# Side-chain changes in a nanobody against VRR-DNA nuclease

This site on VRR-DNA nuclease asks a binder to meet two kinds of chemistry at once. An acidic, polar helix face lies beside a patch of nonpolar side chains and exposed backbone, so a partner must cover the greasy surface without stranding charges or hydrogen-bonding groups. All structures and outcomes here come from computational prediction, and no binding was measured.

Target: MKIPSWLPAYGDQKFRGPCPPEGAEQITFFNQLRAKYPDSYGVIAIHPRNEGKRTHQQTARQKAEGMTKGASDIIIPGSPAFCCELKRQDHTKSQWQEGQIDYLEYARKQGAFVCVAFGWEAAWEALQEWISITKN

Starting nanobody: DVQLVESGGGLVQPGGSLRLSCAASESISSFYSMAWYRQGPGEQRELVAVITRKDWTMYADSVKGRFTISRDNAKNMVYLLMSNLRPEDTAVYYCNRNKKGPWGQGTQVTVSS

Computed backbone of the complex, before any changes:
């Protein structure tokens, strides 16, 4: 994957090989988040759902109800907010989907902590950096 | 304890520029983030700018577009480049990590005509 120069990236960009799919990495991240921060970040973190087949009518309704195409995989409210796009550990096995870069760029302009992370452990490192700068 | 030594302050006229430096006694590459704070006369210390290990930055609204935070891991230094200075930027400036631990003596910046 090509990474915009303005976007912080976490993980080993030189890693190549077998690695979990993005969905498995996401499950592991949220399990760890809820276990470690059960009364804080684990309660307020969300994954916006954009997956699945939809009719044009269903897509239009979801968009009208507030669904945003390309919203980041991991969003945590805060000062600043945390917005992390989660990709496979071997980033050559992942792709940018429509709207993902644009979402991160718009969120960054609004002051969010934005990143791309190659695997759940990379997302966890980004989380620790974000925690170090958020208000207690 | 990490020691942080601020320098580069001084007296400048409005519209002037200064570059503040922060020397750390330990490697800054091991810190998740570094920040500049300031405290004006009779005021509480406020956050000015933040930089993370991956160069994510944040600025207080009052300094956005005028100040630039940066770091040099090889020299173990954090910098604050201040441009178009205003009298309200007059304060003692401090660098710190993670809003915790001991504060240094700071460096005085005075902006007056």
């Amino acid at each position: 994957m090509k990474i915009p120069s303005w976007l912080p990236a976490y993980g080993d960009q030189k890693f190549r090989g077998p690695c979990p799919p993005e969905g498995a990495e996401q499950i592991t991240f949220f399990n760890q988040l809820r276990a470690k921060y059960p009364d804080s970040y684990g309660v307020i973190a969300i994954h916006p759902r954009n997956e699945g087949k939809r009719t044009h009518q269903q897509t239009a309704r979801q968009k009208a109800e507030g669904m945003t195409k390309g919203a980041s995989d991991i969003i945590i409210p805060g000062s600043p907010a945390f917005c992390c796009e989660l990709k496979r550990q071997d980033h050559t096995k992942s792709q940018w989907q429509e709207g993902q870069i644009d979402y991160l760029e718009y969120a960054r302009k609004q002051g969010a902590f934005v990143c791309v992370a190659f695997g759940w452990e990379a997302a966890w490192e980004a989380l620790q950096e974000w925690i170090s700068i958020t208000k207690n | 304890d990490v020691q942080l030594v601020e320098s580069g302050g001084g007296l400048v006229q409005p519209g002037g520029s200064l570059r503040l430096s922060c020397a750390a006694s330990e490697s800054i590459s091991s810190f998740y983030s570094m920040a500049w704070y300031r405290q004006g006369p009779g005021e509480q210390r406020e956050l000015v700018a933040v930089i993370t290990r991956k160069d994510w930055t944040m600025y207080a609204d009052s300094v956005k577009g005028r100040f630039t935070i940066s770091r040099d891991n090889a020299k173990n230094m954090v910098y604050l480049l201040m441009s178009n200075l205003r009298p309200e930027d007059t304060a003692v400036y401090y660098c710190n990590r993670n809003k915790k631990g001991p504060w240094g003596q700071g460096t005085q910046v005075t902006v007056s005509s």

Numbering is sequential along each chain, not by an antibody scheme. At the start, binder Tyr32, Ser33, Thr52, Arg53 and Asn98 face the target helix, where Arg53 forms salt bridges to Glu125 and Glu129. Binder Val50, Lys54 and Trp56 reach the nonpolar surface. Each mutant is compared with its parent, the best design so far.

## Leucine in place of Thr52

Leucine at binder position 52, in CDR2, is predicted to impair binding. The threonine hydrogen-bonds to target Glu129 and lies against Ile133, whereas the mutant cannot be placed reliably. A longer, wholly nonpolar side chain may fit poorly beside the carboxylate.

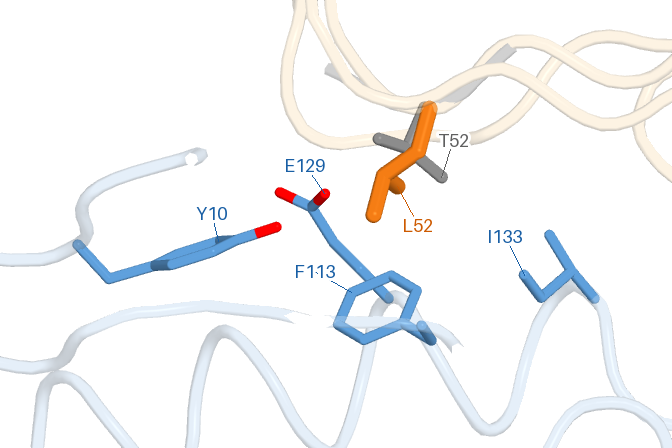
Leucine in place of Thr52, overlaid on the parent's pose near target Glu129 and Ile133, with the old side chain gray, the new one orange and target residues blue. Here and below, any dashes link polar atoms that lie close in one sampled model; a bond that most other predictions lack is treated as absent in the text.

## Proline in place of Tyr32

With proline at CDR1 position 32, predicted affinity is essentially unchanged. It keeps the tyrosine's contacts with target Glu129 and Ser132 but loses Gln128, suggesting that the aromatic ring is dispensable. The parent is retained.

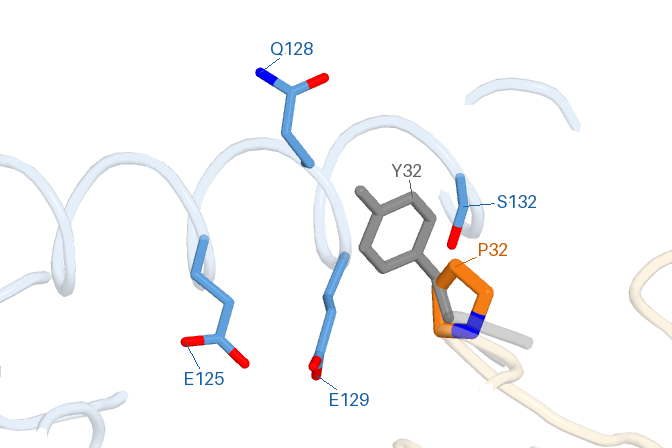
Proline in place of Tyr32, near target Gln128, Glu129 and Ser132.

## Glutamine in place of Tyr32, tyrosine in place of Lys54

This double mutant ranks lower. In the parent, Tyr32 lies along the target helix and Lys54 rests on target Tyr10. The mutant's placement is uncertain, and neither change can be singled out.

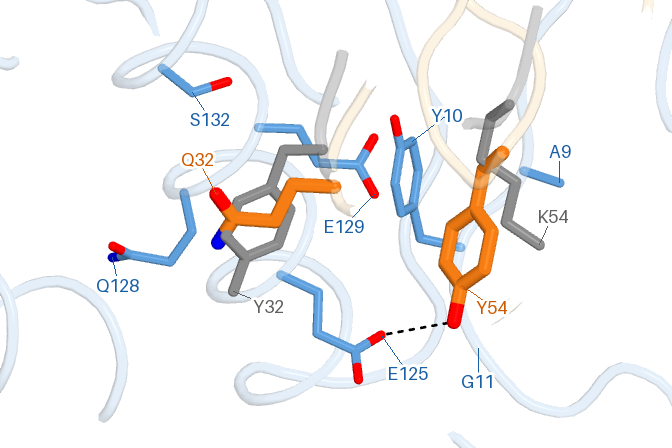
Glutamine in place of Tyr32 and tyrosine in place of Lys54, near target Tyr10, Gln128 and Glu129.

## Histidine in place of Trp56, isoleucine in place of Lys99

Predicted affinity falls with these two changes. Trp56 covers target Pro80, Ala112, Phe113 and Ile133 and hydrogen-bonds to the Ala112 backbone, while CDR3 Lys99 only grazes target Lys135. No dependable model of the mutant shows which loss matters.

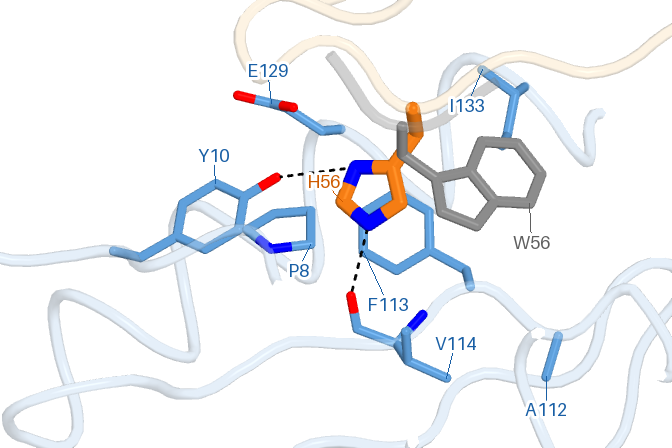
Histidine in place of Trp56, near target Ala112, Phe113 and Ile133.

## Proline in place of Val50, glutamine in place of Trp56

Together these CDR2 changes are predicted to improve binding, and the mutant becomes the parent. Pro50 keeps valine's contact with target Ile133. Gln56 shifts to target Pro8 and Phe113 and hydrogen-bonds to Tyr10 and the Val114 backbone, while binder Met58 now touches Pro80. An amide, both donor and acceptor, plausibly suits exposed strand backbone, although the two changes are not separated.

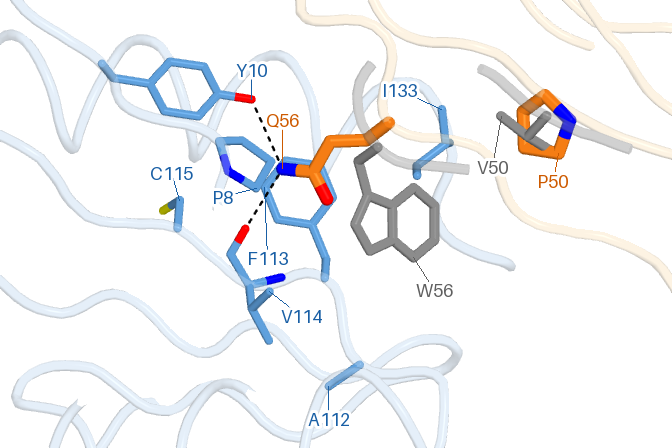
Proline in place of Val50 and glutamine in place of Trp56, near target Tyr10, Phe113, Val114 and Ile133.

## Glutamine in place of Ser33, histidine in place of Met58

This pair is expected to hurt greatly. Ser33 hydrogen-bonds to target Ser132, and Met58 lies on Pro80 and Ile133. The mutant has no trustworthy binding geometry; crowding at 33 or added polarity at 58 could be responsible.

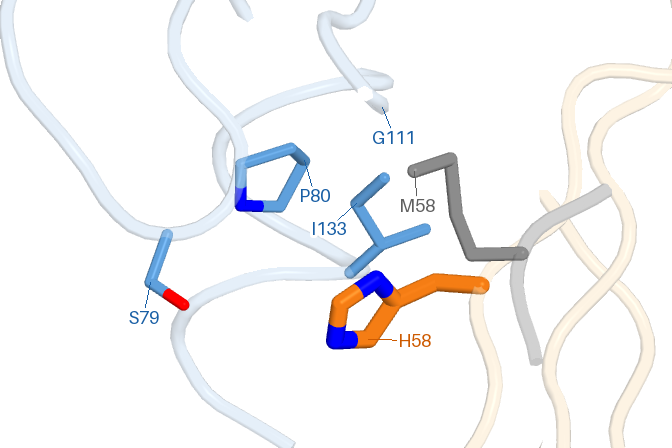
Histidine in place of Met58, near target Pro80 and Ile133.

## Leucine in place of Thr52, with Pro50 and Gln56

In this parent, leucine at 52 makes predicted affinity fall sharply. Thr52 both hydrogen-bonds to and presses against target Glu129, and also touches Ile133. The mutant's position is again unresolved, consistent with little room for a larger side chain.

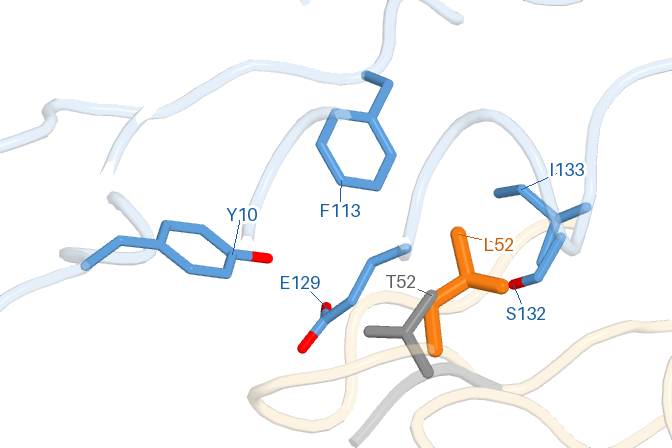
Leucine in place of Thr52, overlaid on the parent's pose near target Phe113, Glu129 and Ile133.

## Methionine in place of Gln56, isoleucine in place of Lys99

The mutant carrying both ranks far lower. Neither new side chain can make the parent's hydrogen bonds, from Gln56 to target Tyr10 and the Val114 backbone and from Lys99 to the Thr134 backbone. That may explain the result, but the modelled placement is doubtful and either change could contribute.

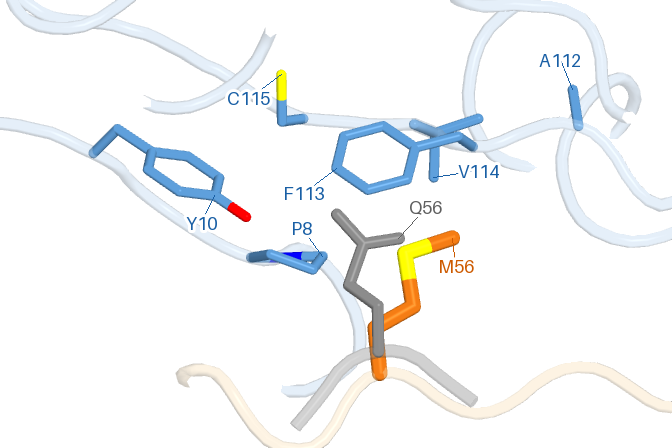
Methionine in place of Gln56, near target Tyr10, Phe113 and Val114.

## Tryptophan in place of Tyr32

Tryptophan here is predicted to impair binding. Tyr32 rests on target Gln128 and Glu129, and the mutant finds no well-defined position. Since proline was tolerated, excess bulk is a likelier cause than loss of the tyrosine.

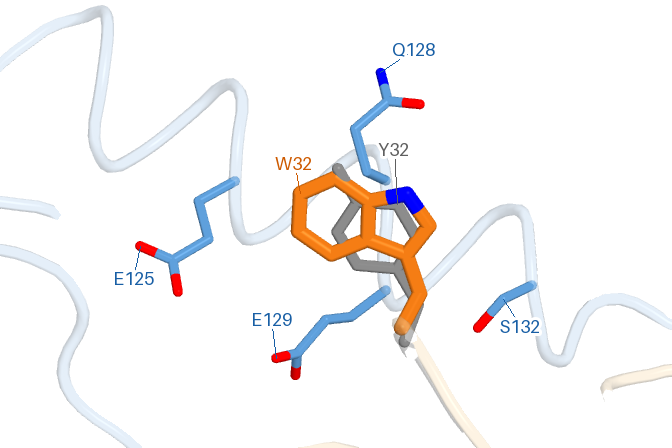
Tryptophan in place of Tyr32, near target Gln128 and Glu129.

## Valine in place of Pro50, arginine in place of Lys54

Predicted affinity falls steeply for this combination. Pro50 touches target Ile133, and Lys54 lies against Tyr10 and Glu129. Arginine keeps the charge and valine also reached Ile133 at the start, so contacts do not explain the loss, and the mutant's geometry is uncertain.

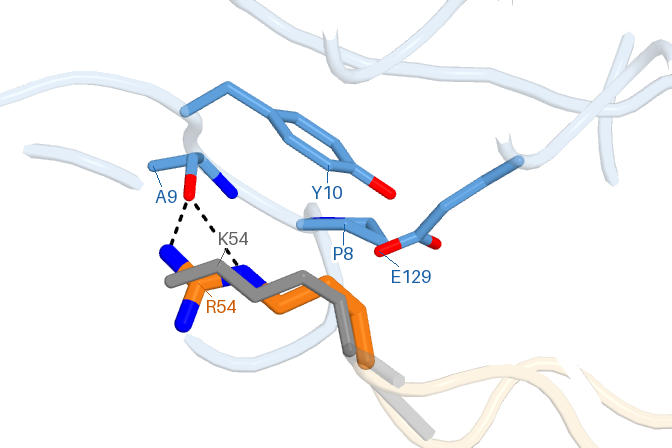
Arginine in place of Lys54, near target Tyr10 and Glu129.

## Tyrosine in place of Met58

Tyrosine at CDR2 position 58 is expected to help and is carried forward. It keeps methionine's contacts with target Pro80 and Ile133 and adds Phe113, suggesting that a broad ring covers this nonpolar patch better. Binder Ser33 and Lys54 gain hydrogen bonds to the backbone of target Ser132 and Ala9, respectively. Binder Thr52 and Lys54 lose contact with Glu129, so the Thr52 hydrogen bond appears nonessential.

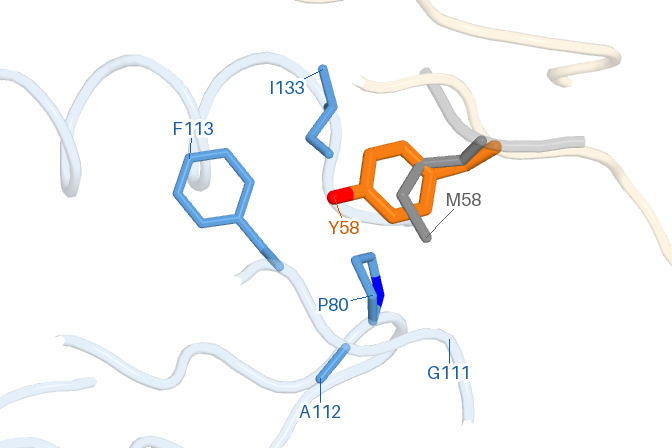
Tyrosine in place of Met58, near target Pro80, Phe113 and Ile133.

## Glycine in place of Ser33, phenylalanine in place of Tyr58

This mutant ranks higher and becomes the parent. Gly33 hydrogen-bonds to target Ser132 through its backbone, in place of the serine's bonds, and Phe58 adds Ala112 to the ring's contacts. Binder Thr52 now touches target Phe113 and Glu129, and the Arg53 backbone hydrogen-bonds to Glu129. Trimming both side chains may let the surfaces settle closer, though the credit cannot be divided.

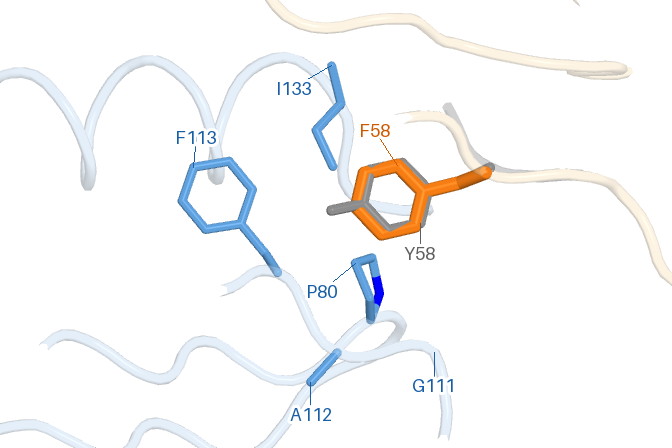
Phenylalanine in place of Tyr58, near target Pro80, Ala112, Phe113 and Ile133.

## Valine in place of Phe58

Valine at 58 is predicted to impair binding severely. Phenylalanine spans target Pro80, Ala112, Phe113 and Ile133, and the mutant cannot be docked with confidence. Valine is probably too short, implying that this position needs reach as well as hydrophobicity.

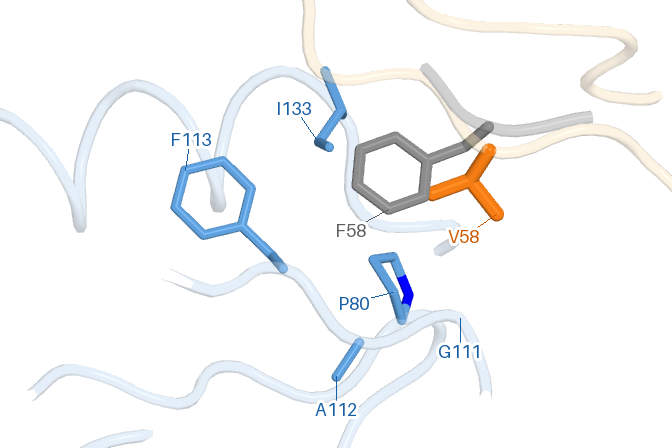
Valine in place of Phe58, near target Pro80, Phe113 and Ile133.

## Threonine in place of Asn98

Predicted affinity rises with threonine at CDR3 position 98, and the change is kept. Asparagine only brushes target Ser132, whereas threonine hydrogen-bonds to it and contacts Ile133. A hydroxyl beside a methyl group seems well matched to these polar and nonpolar neighbors. Binder Leu47 and Lys99 gain contacts with target Ile133 and Gln128, respectively, while Tyr32 leaves Gln128 and Glu129 and Gly33 loses its hydrogen bond.

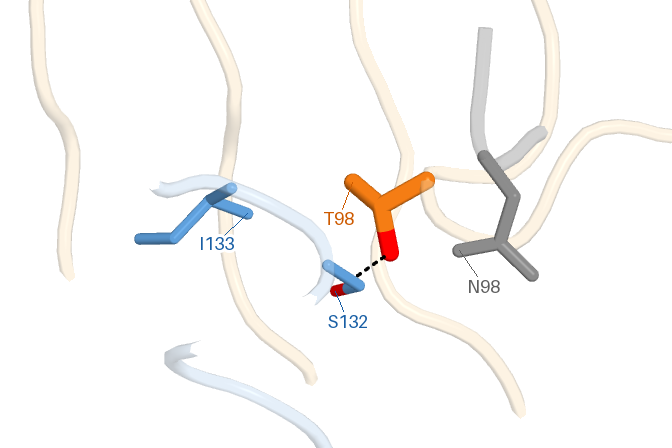
Threonine in place of Asn98, near target Ser132 and Ile133.

## Leucine in place of Pro50, tryptophan in place of Arg53

These changes are expected to hurt badly. Pro50 sits on target Ile133, and Arg53 forms salt bridges with Glu125 and Glu129 that tryptophan cannot replace. Lost charge pairing is a plausible cause, but the mutant lacks a reliable placement and leucine may also crowd the interface.

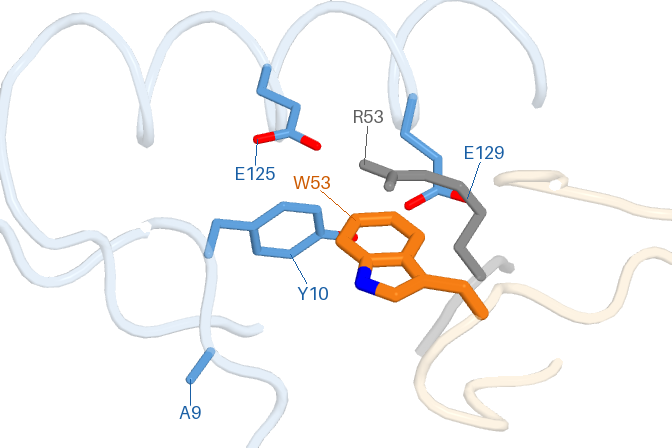
Tryptophan in place of Arg53, overlaid on the parent's pose near target Glu125 and Glu129.

## Valine in place of Thr52

The valine mutant ranks lower, so threonine stays. Both similarly shaped residues touch target Phe113 and Glu129. However, binder Arg53 moves toward target Pro8, Ala9 and Tyr10, losing its packing against both glutamates and its backbone hydrogen bond to Glu129. Taken with the leucine mutants, this suggests that a small polar residue helps seat CDR2 against the acidic helix.

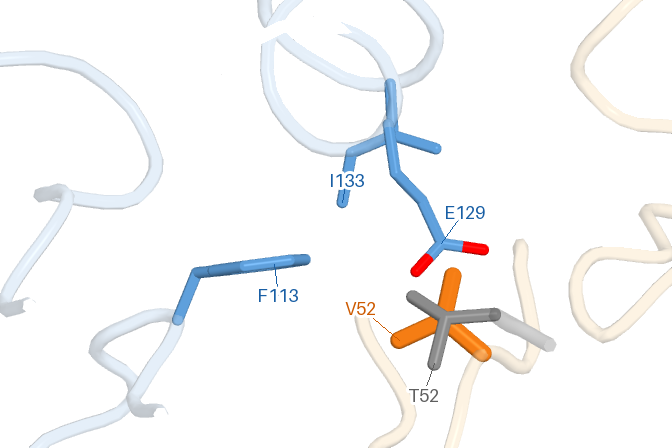
Valine in place of Thr52, near target Phe113, Glu129 and Ile133.

## The final design and what the target wants

The best design carries Gly33, Pro50, Gln56, Phe58 and Thr98. It ranks far above the start, and its interface is predicted with confidence.

Final nanobody: DVQLVESGGGLVQPGGSLRLSCAASESISSFYGMAWYRQGPGEQRELVAPITRKDQTFYADSVKGRFTISRDNAKNMVYLLMSNLRPEDTAVYYCNRTKKGPWGQGTQVTVSS

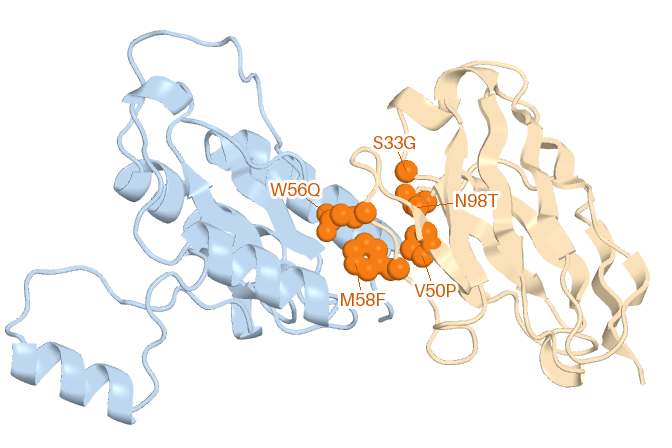
The final complex, with the target pale blue, the binder pale orange and side chains that differ from the start as orange spheres.

The predictions favor an interface carried mainly by CDR2. They prefer an aromatic ring at binder position 58 over target Pro80, Phe113 and Ile133, and threonine at 52 beside Glu129. In CDR3 they prefer threonine at 98, bridging target Ser132 and Ile133.

Other preferences rest on paired changes and are less certain: glutamine at 56 for the target Val114 backbone, arginine at 53 for Glu125 and Glu129, lysine at 54 along the Pro8 to Tyr10 loop, proline at 50 against Ile133, and glycine at 33.

The predictions disfavor leucine or valine at 52, a short side chain at 58 and tryptophan at 32. More tentatively, they argue against losing the charge at 53 or putting isoleucine in place of Lys99.